Biochemist: How can a binder cover greasy patches that lie among acidic and basic side chains without leaving charges badly paired? That is the problem on this NUDIX domain-containing protein from an unclassified Granulicella.

The target is: MARDRETIEAREYPVRPIPGVGAVVLREHDGRSEVLLVRRARAPLAGTWSLPGGAIELGETVAEACVREVCEETGLEVAVVEPIETFDIILRDAGGAVQYHYLIVDMLCAAQGGELRAGEDASEAVWASTEGVLERGEFALTERACTVIRRAMQRSVGLG

The starting 64-residue minibinder is: DESEEEEELEEMFMEQYERLLEAAENSKNPEELRMNLQQLDDLYEVFGFRAKNLEEEEEEEEEQ

Co-folded model of the target and the binder:
């Protein structure tokens, strides 16, 4: 497993961008499009919802990191279908120095097996209605998360 | 139990949140406002999505 915790790059003031992944795991269930979400268990932002994801560890491909993060957080085994998009997160402190810098690759995924459960750092893992998320603001996701879910749905026509 | 570490992360989040909120409030035009609101959205991504990795790094009771 990617267990390089002793050498994980510092998250603040990194010497280079930190690569990460986000997983958009979609399914069709009884005519309803659903996306996999996880609820954060710890501060800050305990109780907020997000797509599964995390940093890419040394030695992993983007696809491998995506599969690992989904399994760790939700118990599900997924297949990566294709990349959806990449984006940059660049946040500066008051003095203008780069405090956080991530390069994120969002991947479209499909469930292959496993039993849905909350992982170590999540309080919940659920299949959420994409209509509820995107049209009614359920789960209060970030605009970036909503955007990537919309794009994933456009590419996944016919998954179910 | 990581309550002190969580308090530090929460303080870091709130400090950045207040700074970015002030920048959004002081935006001079719609384009600047959009950019500042995007940074607030990104702050949530960092702390809600990637803060897990910060906790994992600082949880190192096994820095063998």
């Amino acid at each position: 497993m990617a267990r390089d915790r002793e050498t994980i790059e510092a998250r603040e003031y990194p010497v280079r961008p930190i690569p990460g992944v986000g997983a958009v795991v979609l399914r069709e269930h009884d005519g309803r499009s659903e996306v996999l979400l996880v609820r954060r268990a710890r501060a800050p932002l305990a109780g907020t919802w997000s797509l599964p994801g995390g940093a890419i560890e040394l030695g992993e491909t983007v696809a491998e990191a995506c599969v690992r993060e989904v399994c760790e957080e939700t118990g599900l085994e997924v297949a990566v279908v294709e990349p959806i998009e990449t984006f940059d997160i660049i946040l500066r402190d008051a003095g203008g120095a780069v405090q956080y810098h991530y390069l994120i690759v969002d991947m479209l995924c499909a469930a292959q097996g496993g039993e849905l459960r909350a992982g170590e750092d999540a309080s919940e893992a659920v299949w959420a209605s994409t209509e509820g998320v995107l049209e009614r603001g359920e789960f209060a996701l970030t605009e970036r998360a909503c955007t990537v879910i919309r794009r994933a749905m456009q590419r996944s026509v016919g998954l179910g | 139990d990581e309550s002190e570490e969580e308090e530090e992360l929460e303080e870091m989040f709130m400090e950045q949140y207040e700074r970015l909120l002030e920048a959004a409030e002081n935006s001079k035009n719609p384009e600047e406002l959009r950019m500042n609101l995007q940074q607030l959205d990104d702050l949530y991504e960092v702390f809600g999505f990637r803060a897990k990795n910060l906790e994992e790094e600082e949880e190192e009771e096994e820095e063998q």

Structural biologist: The binder meets it with two helices, mostly the second. All structures and binding outcomes here are computed rather than measured.

Biochemist: Binder E6 forms a salt bridge with target R42, and binder F47 rests against target P44 and Y100. Are E6Y and F47G together likely to harm binding?

Structural biologist: Yes, the predicted harm is large. No reliable pose emerges. Losing a charge pair and an aromatic ring, while putting glycine in a helix, could all contribute.

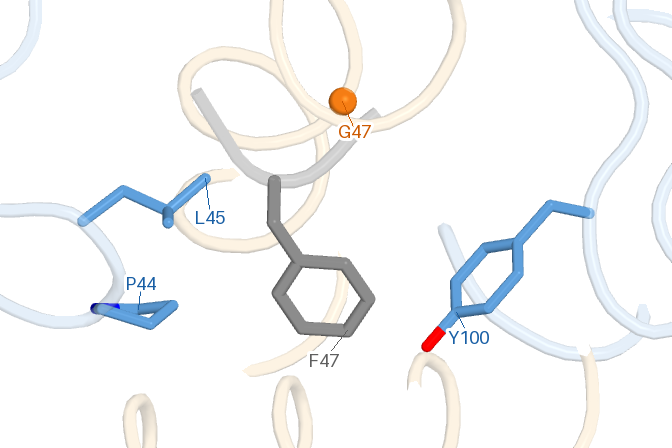
F47G overlaid on the earlier pose near target P44, L45 and Y100, with the old side chain gray, the new orange and target residues blue. Throughout, dashed lines are the polar contacts of just the one model drawn; only those that persist from model to model count as bonds in the text.

Biochemist: Binder Y17 has no lasting target contact. Suppose Y17E were present. Would this be a poorer binder?

Structural biologist: No, it is predicted to be about as good. The pose moves, but glutamate also makes no lasting contact, which may explain the tolerance. The start remains the running best.

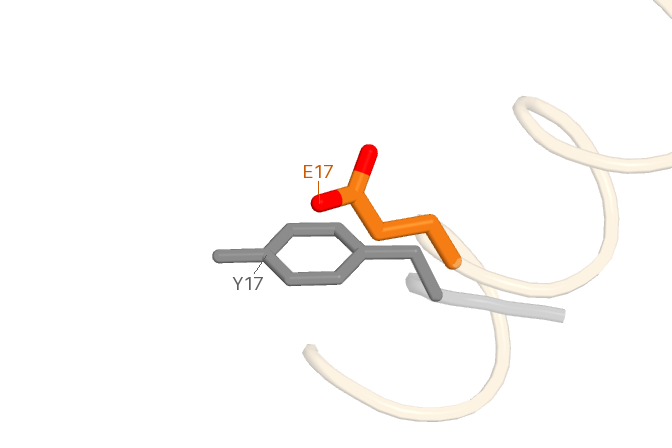
Y17E, with no target residue close enough to draw.

Biochemist: Binder E45 lies against target I89, T142 and R144, hydrogen-bonding to T142. Tighter or looser after E45G?

Structural biologist: Much looser, by prediction, with no dependable pose. Glycine removes the side chain's packing and hydrogen bond, and probably destabilizes the second helix too.

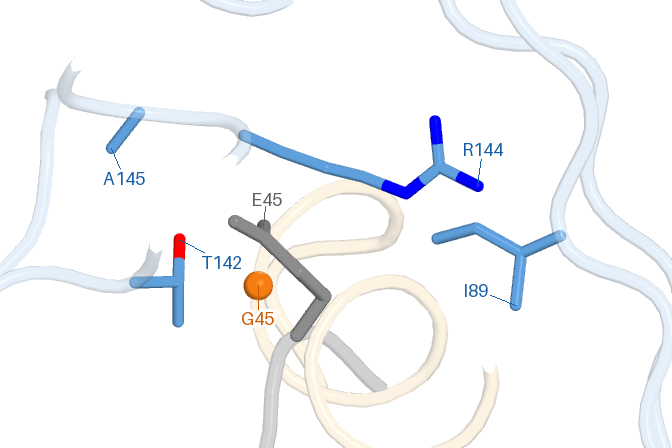
E45G overlaid on the earlier pose near target I89, T142, R144 and A145.

Biochemist: Return to binder F47, against target P44 and Y100. How does the F47L variant bind compared with the running best?

Structural biologist: More weakly, as modelled. Leucine touches target P44 and L45, and its backbone hydrogen-bonds to target R40, but the Y100 contact goes and the pose moves. An aromatic ring may span this gap better.

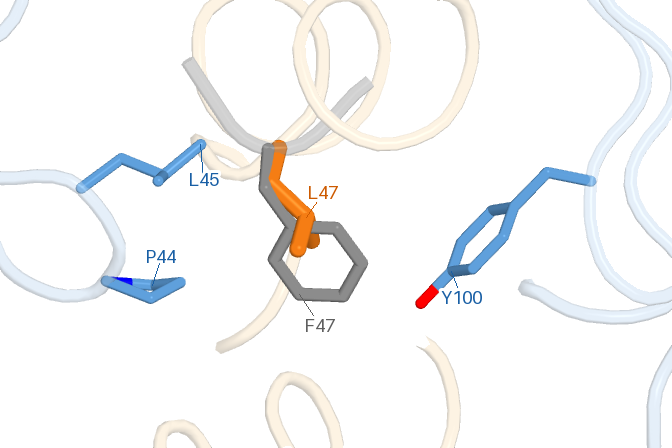
F47L beside target P44, L45 and Y100.

Biochemist: Binder E2, in the opening loop, pairs with target R42, while binder E61 has no regular partner. Are E2L and E61K likely to be harmful?

Structural biologist: No, they are predicted to help, and become the running best. Leucine meets target A43, while lysine remains unpartnered. As the pose adjusts, binder E6 loses its bridge to target R42, and binder E56 leaves the like-charged target D121. Reduced repulsion may help, but neither change can be credited alone.

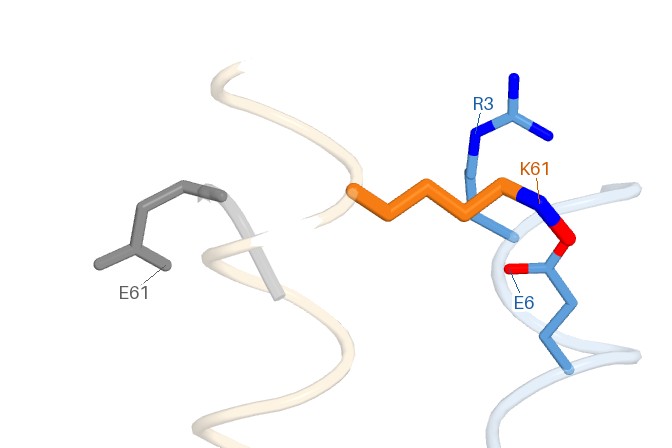
E61K near target R3 and E6, with the old binder overlaid on the new pose.

Biochemist: Binder Y44 touches target L45, and binder R50 now grazes target L51 and G53 to A55. Would Y44R with R50D make a poorer binder?

Structural biologist: No, computed binding is about the same, and neither is kept. Arginine adds hydrogen bonds to the backbone of target W49 and A140, but aspartate sits near the acidic target D121. Gain and cost may cancel.

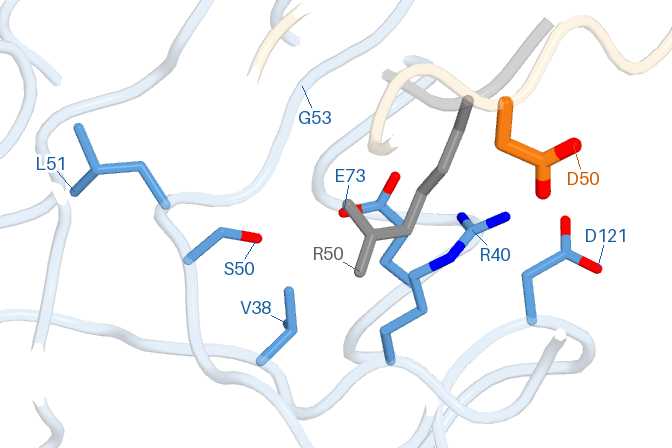
R50D among target residues including R40, S50, E73 and D121.

Biochemist: In the first helix, E4 has no persistent contact and E10 leans on target P44. Tighter or looser after E4R and E10D?

Structural biologist: Looser, in the prediction. Arginine finds no partner, aspartate only skims target A43 to L45, and binder F13 loses target P44. Aspartate may be too short, though E4R could also matter.

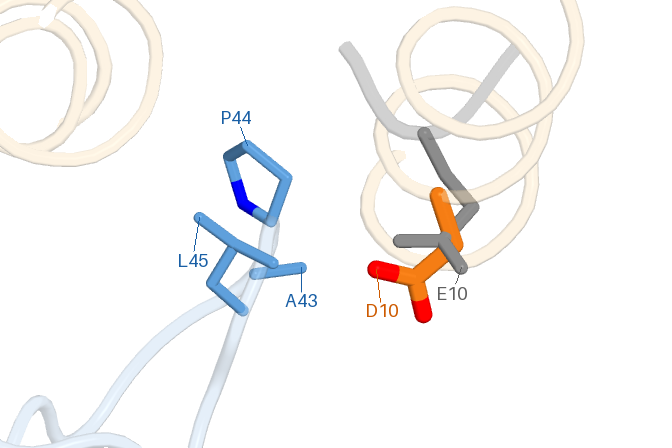
E10D beside target A43, P44 and L45.

Biochemist: Binder A51 just brushes target R11. How does A51P compare with the running best?

Structural biologist: It is expected to bind about equally, and is not retained. Proline settles against target R11. In the altered pose, binder R50 gains a salt bridge to target D121 and binder K52 loses one to target E72. Proline usually strains a helix, so the new contacts may be compensating.

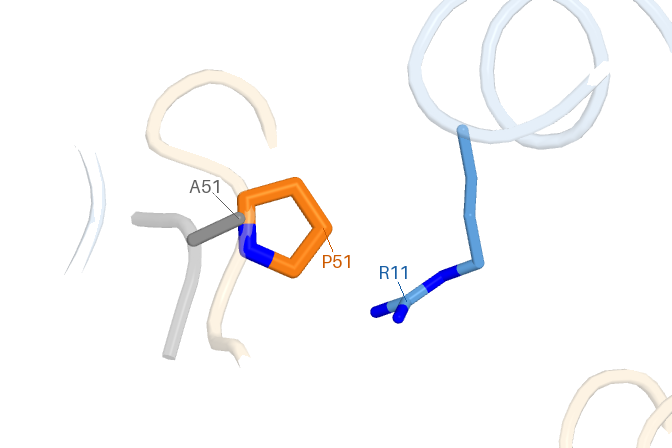
A51P beside target R11.

Biochemist: Binder D42 contacts target I89 and L91 and pairs with target R144. Is D42N likely to be harmful?

Structural biologist: No, it is predicted to be beneficial, and is carried forward. Asparagine gives up the salt bridge but hydrogen-bonds to the backbone of target I90. The pose shifts, and binder Q39 bonds to the backbone of target I90 and R92. Unlike a carboxylate, an amide can donate hydrogen bonds, which probably suits this strand.

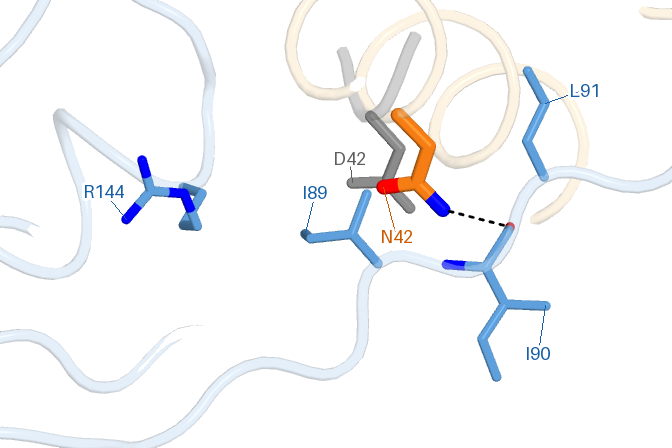
D42N with target I89, I90, L91 and R144.

Biochemist: Binder L43 now scarcely reaches target L91. Binder R50 hydrogen-bonds to target S50, L51 and A55 and pairs with target E73. Suppose L43M and R50L were present. A poorer binder?

Structural biologist: No, a better one as modelled, and the new running best. Methionine rests on target L91, and in the adjusted pose leucine lies against target R11 and Y100. Better nonpolar packing may outweigh the lost polar bonds, though each change's share is unknown.

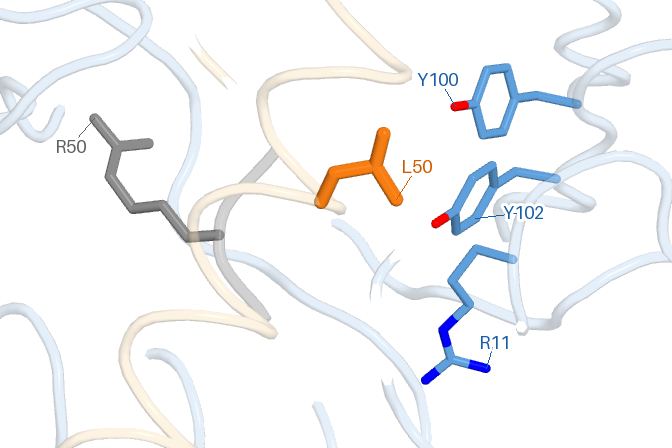
R50L near target R11, Y100 and Y102, with the old binder overlaid on the new pose.

Biochemist: Binder M43 touches target L91, while binder E45 engages target I89 and T142 and now forms a salt bridge with target R144. Tighter or looser after M43L and E45A?

Structural biologist: Predicted looser. Leucine hardly reaches target L91, and alanine keeps only target I89. As with E45G, losing glutamate's polar bonds probably hurts, but the loss of methionine may contribute here.

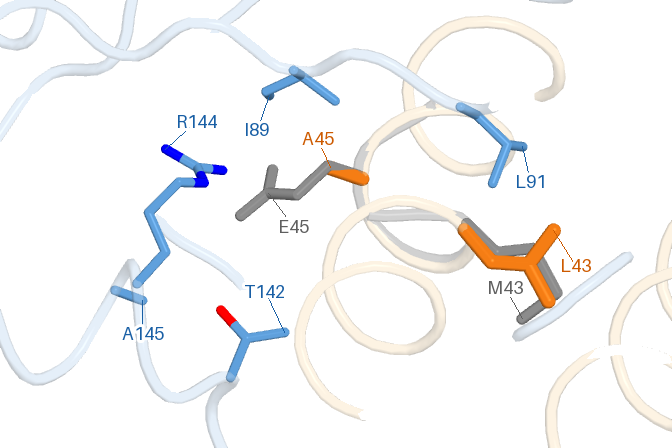
E45A and M43L with target I89, L91, T142, R144 and A145.

Biochemist: Binder E8 sits near the like-charged target E9. Binder F49 nestles among target G20, G54, A55, Y102 and I104. How does the variant with E8M and F49W compare?

Structural biologist: Its computed binding is about that of the running best, which stays. Methionine touches target I8 and E9, and tryptophan occupies much the same pocket. The larger ring seems to fit, although one change could mask the other.

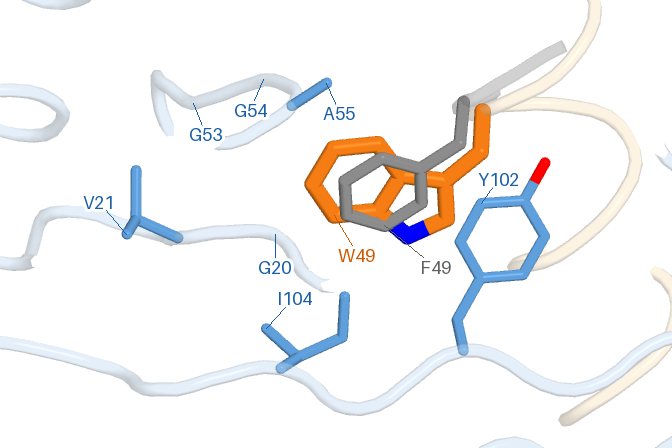
F49W among target residues including G20, G53, G54, Y102 and I104.

Biochemist: With binder F49 in that same pocket, is F49Y likely to be harmful?

Structural biologist: Yes, it is predicted to weaken binding. Tyrosine hydrogen-bonds to the backbone of target V21 but loses packing against target G20 and A55. That bond may not repay the cost of burying a hydroxyl.

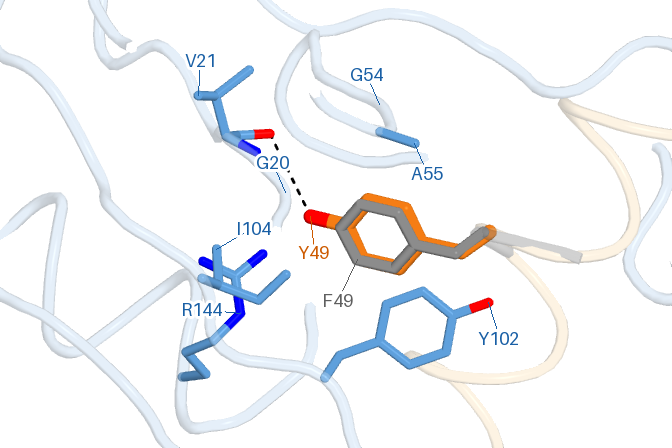
F49Y among target residues including G20, V21, G54, Y102 and I104.

Biochemist: Binder L2 touches target A43, and binder L9 touches target P44. Would L2F with L9A give a poorer binder?

Structural biologist: Yes, a poorer one by prediction. Phenylalanine reaches target A43 and A46, and alanine still meets target P44, so these contacts don't explain it. Alanine may simply bury less surface.

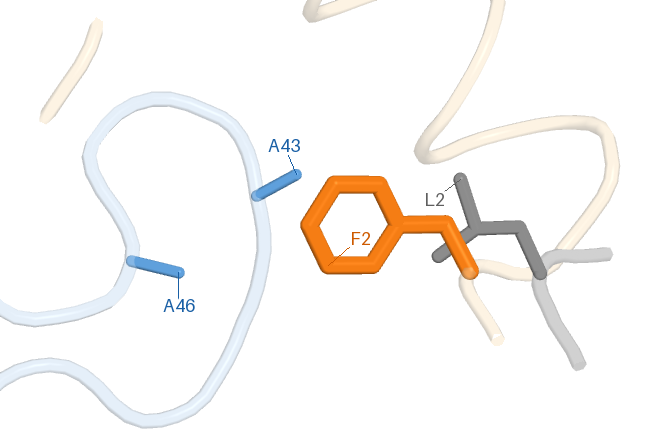
L2F beside target A43 and A46.

Biochemist: Binder L50 lies against target R11 and Y100. Binder K52 runs along target G53 and G54 and pairs with target E69 and E73. Tighter or looser after L50W and K52Q?

Structural biologist: Far looser, as modelled. Tryptophan adds contacts with target I8 and E12, but glutamine loses the salt bridges and only grazes its surroundings. The missing positive charge is a plausible cause, though tryptophan's bulk cannot be excluded.

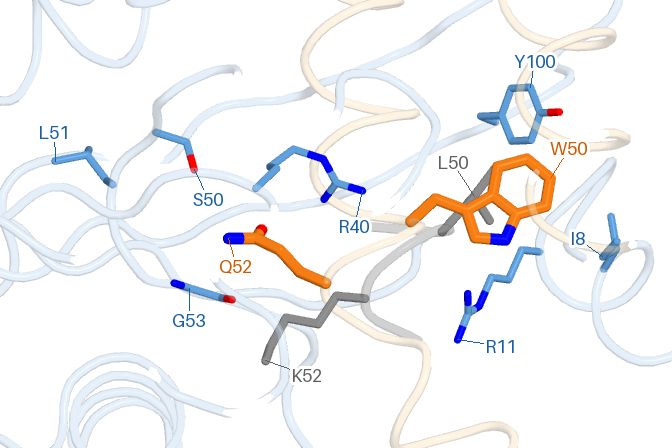
K52Q and L50W with target residues including I8, R11, R40, G53 and Y100.

Biochemist: Binder N53 hydrogen-bonds to target R11, and binder E59 sits near the acidic target E120 and D121. How does the variant with N53E and E59R bind?

Structural biologist: More tightly in the prediction, so it becomes the running best. Glutamate forms a salt bridge with target R11, hydrogen-bonds to target Y102 and touches target A55. Arginine pairs with target D121. Both match the local charge, so either or both may account for the gain.

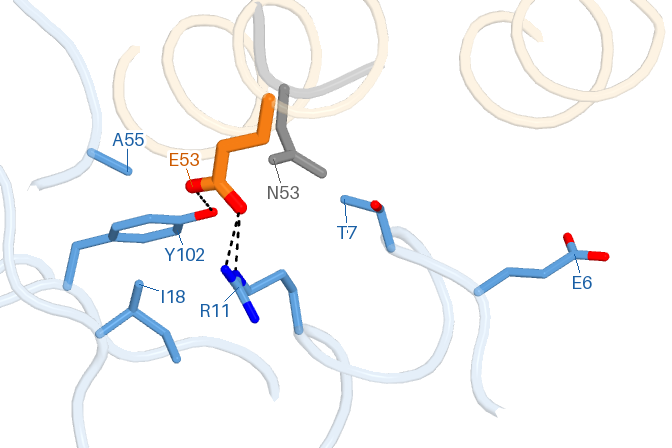
N53E with target residues including R11, A55 and Y102.

Biochemist: Binder F47 now only brushes target P44, L45 and Y100, and binder E56 lies near the like-charged target E57 and E72. Are F47Y and E56R likely to be harmful?

Structural biologist: No, they are predicted to be neutral, and are not kept. Tyrosine's contacts remain faint. Arginine pairs with both acids but also approaches target R68, which may offset the benefit.

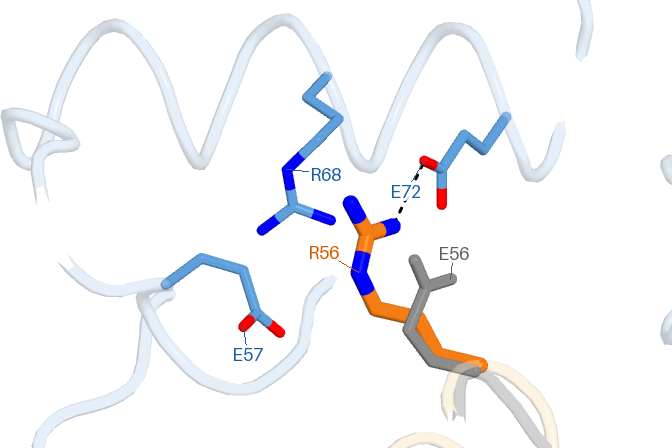
E56R with target E57, R68 and E72.

Biochemist: Which design is best overall?

Structural biologist: The one carrying E2L, D42N, L43M, R50L, N53E, E59R and E61K. It is predicted to bind far better than the start, with a confidently modelled interface.

Its sequence is: DLSEEEEELEEMFMEQYERLLEAAENSKNPEELRMNLQQLDNMYEVFGFLAKELEEEEREKEEQ

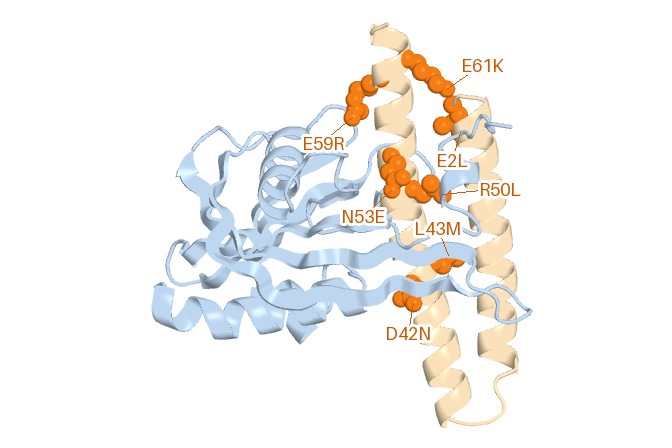
The whole final complex, with the target pale blue, the binder pale orange and side chains that differ from the start as orange spheres.

Biochemist: What does this target want from a binder?

Structural biologist: The predictions favor a second helix that matches each patch in turn. They favor an amide at binder position 42 for the backbone of target I90, glutamate at 45 for target T142 and R144, and phenylalanine at 49 beside target Y102 and I104. Single changes support these choices, as well as phenylalanine over leucine at 47.

Paired changes give less certain support to methionine at binder position 43, leucine at 50, lysine at 52 facing target E73, glutamate at 53 facing target R11, and arginine at 59 facing target D121. They also favor keeping binder L2, L9 and E10 against the target's A43 and P44 loop.

The predictions argue against stripping the side chain at binder position 45 or adding a hydroxyl at 49, and probably against glycine at 47 or neutralizing 52. A new hydrogen bond or salt bridge seems worthwhile only when the surrounding packing and charge suit it too.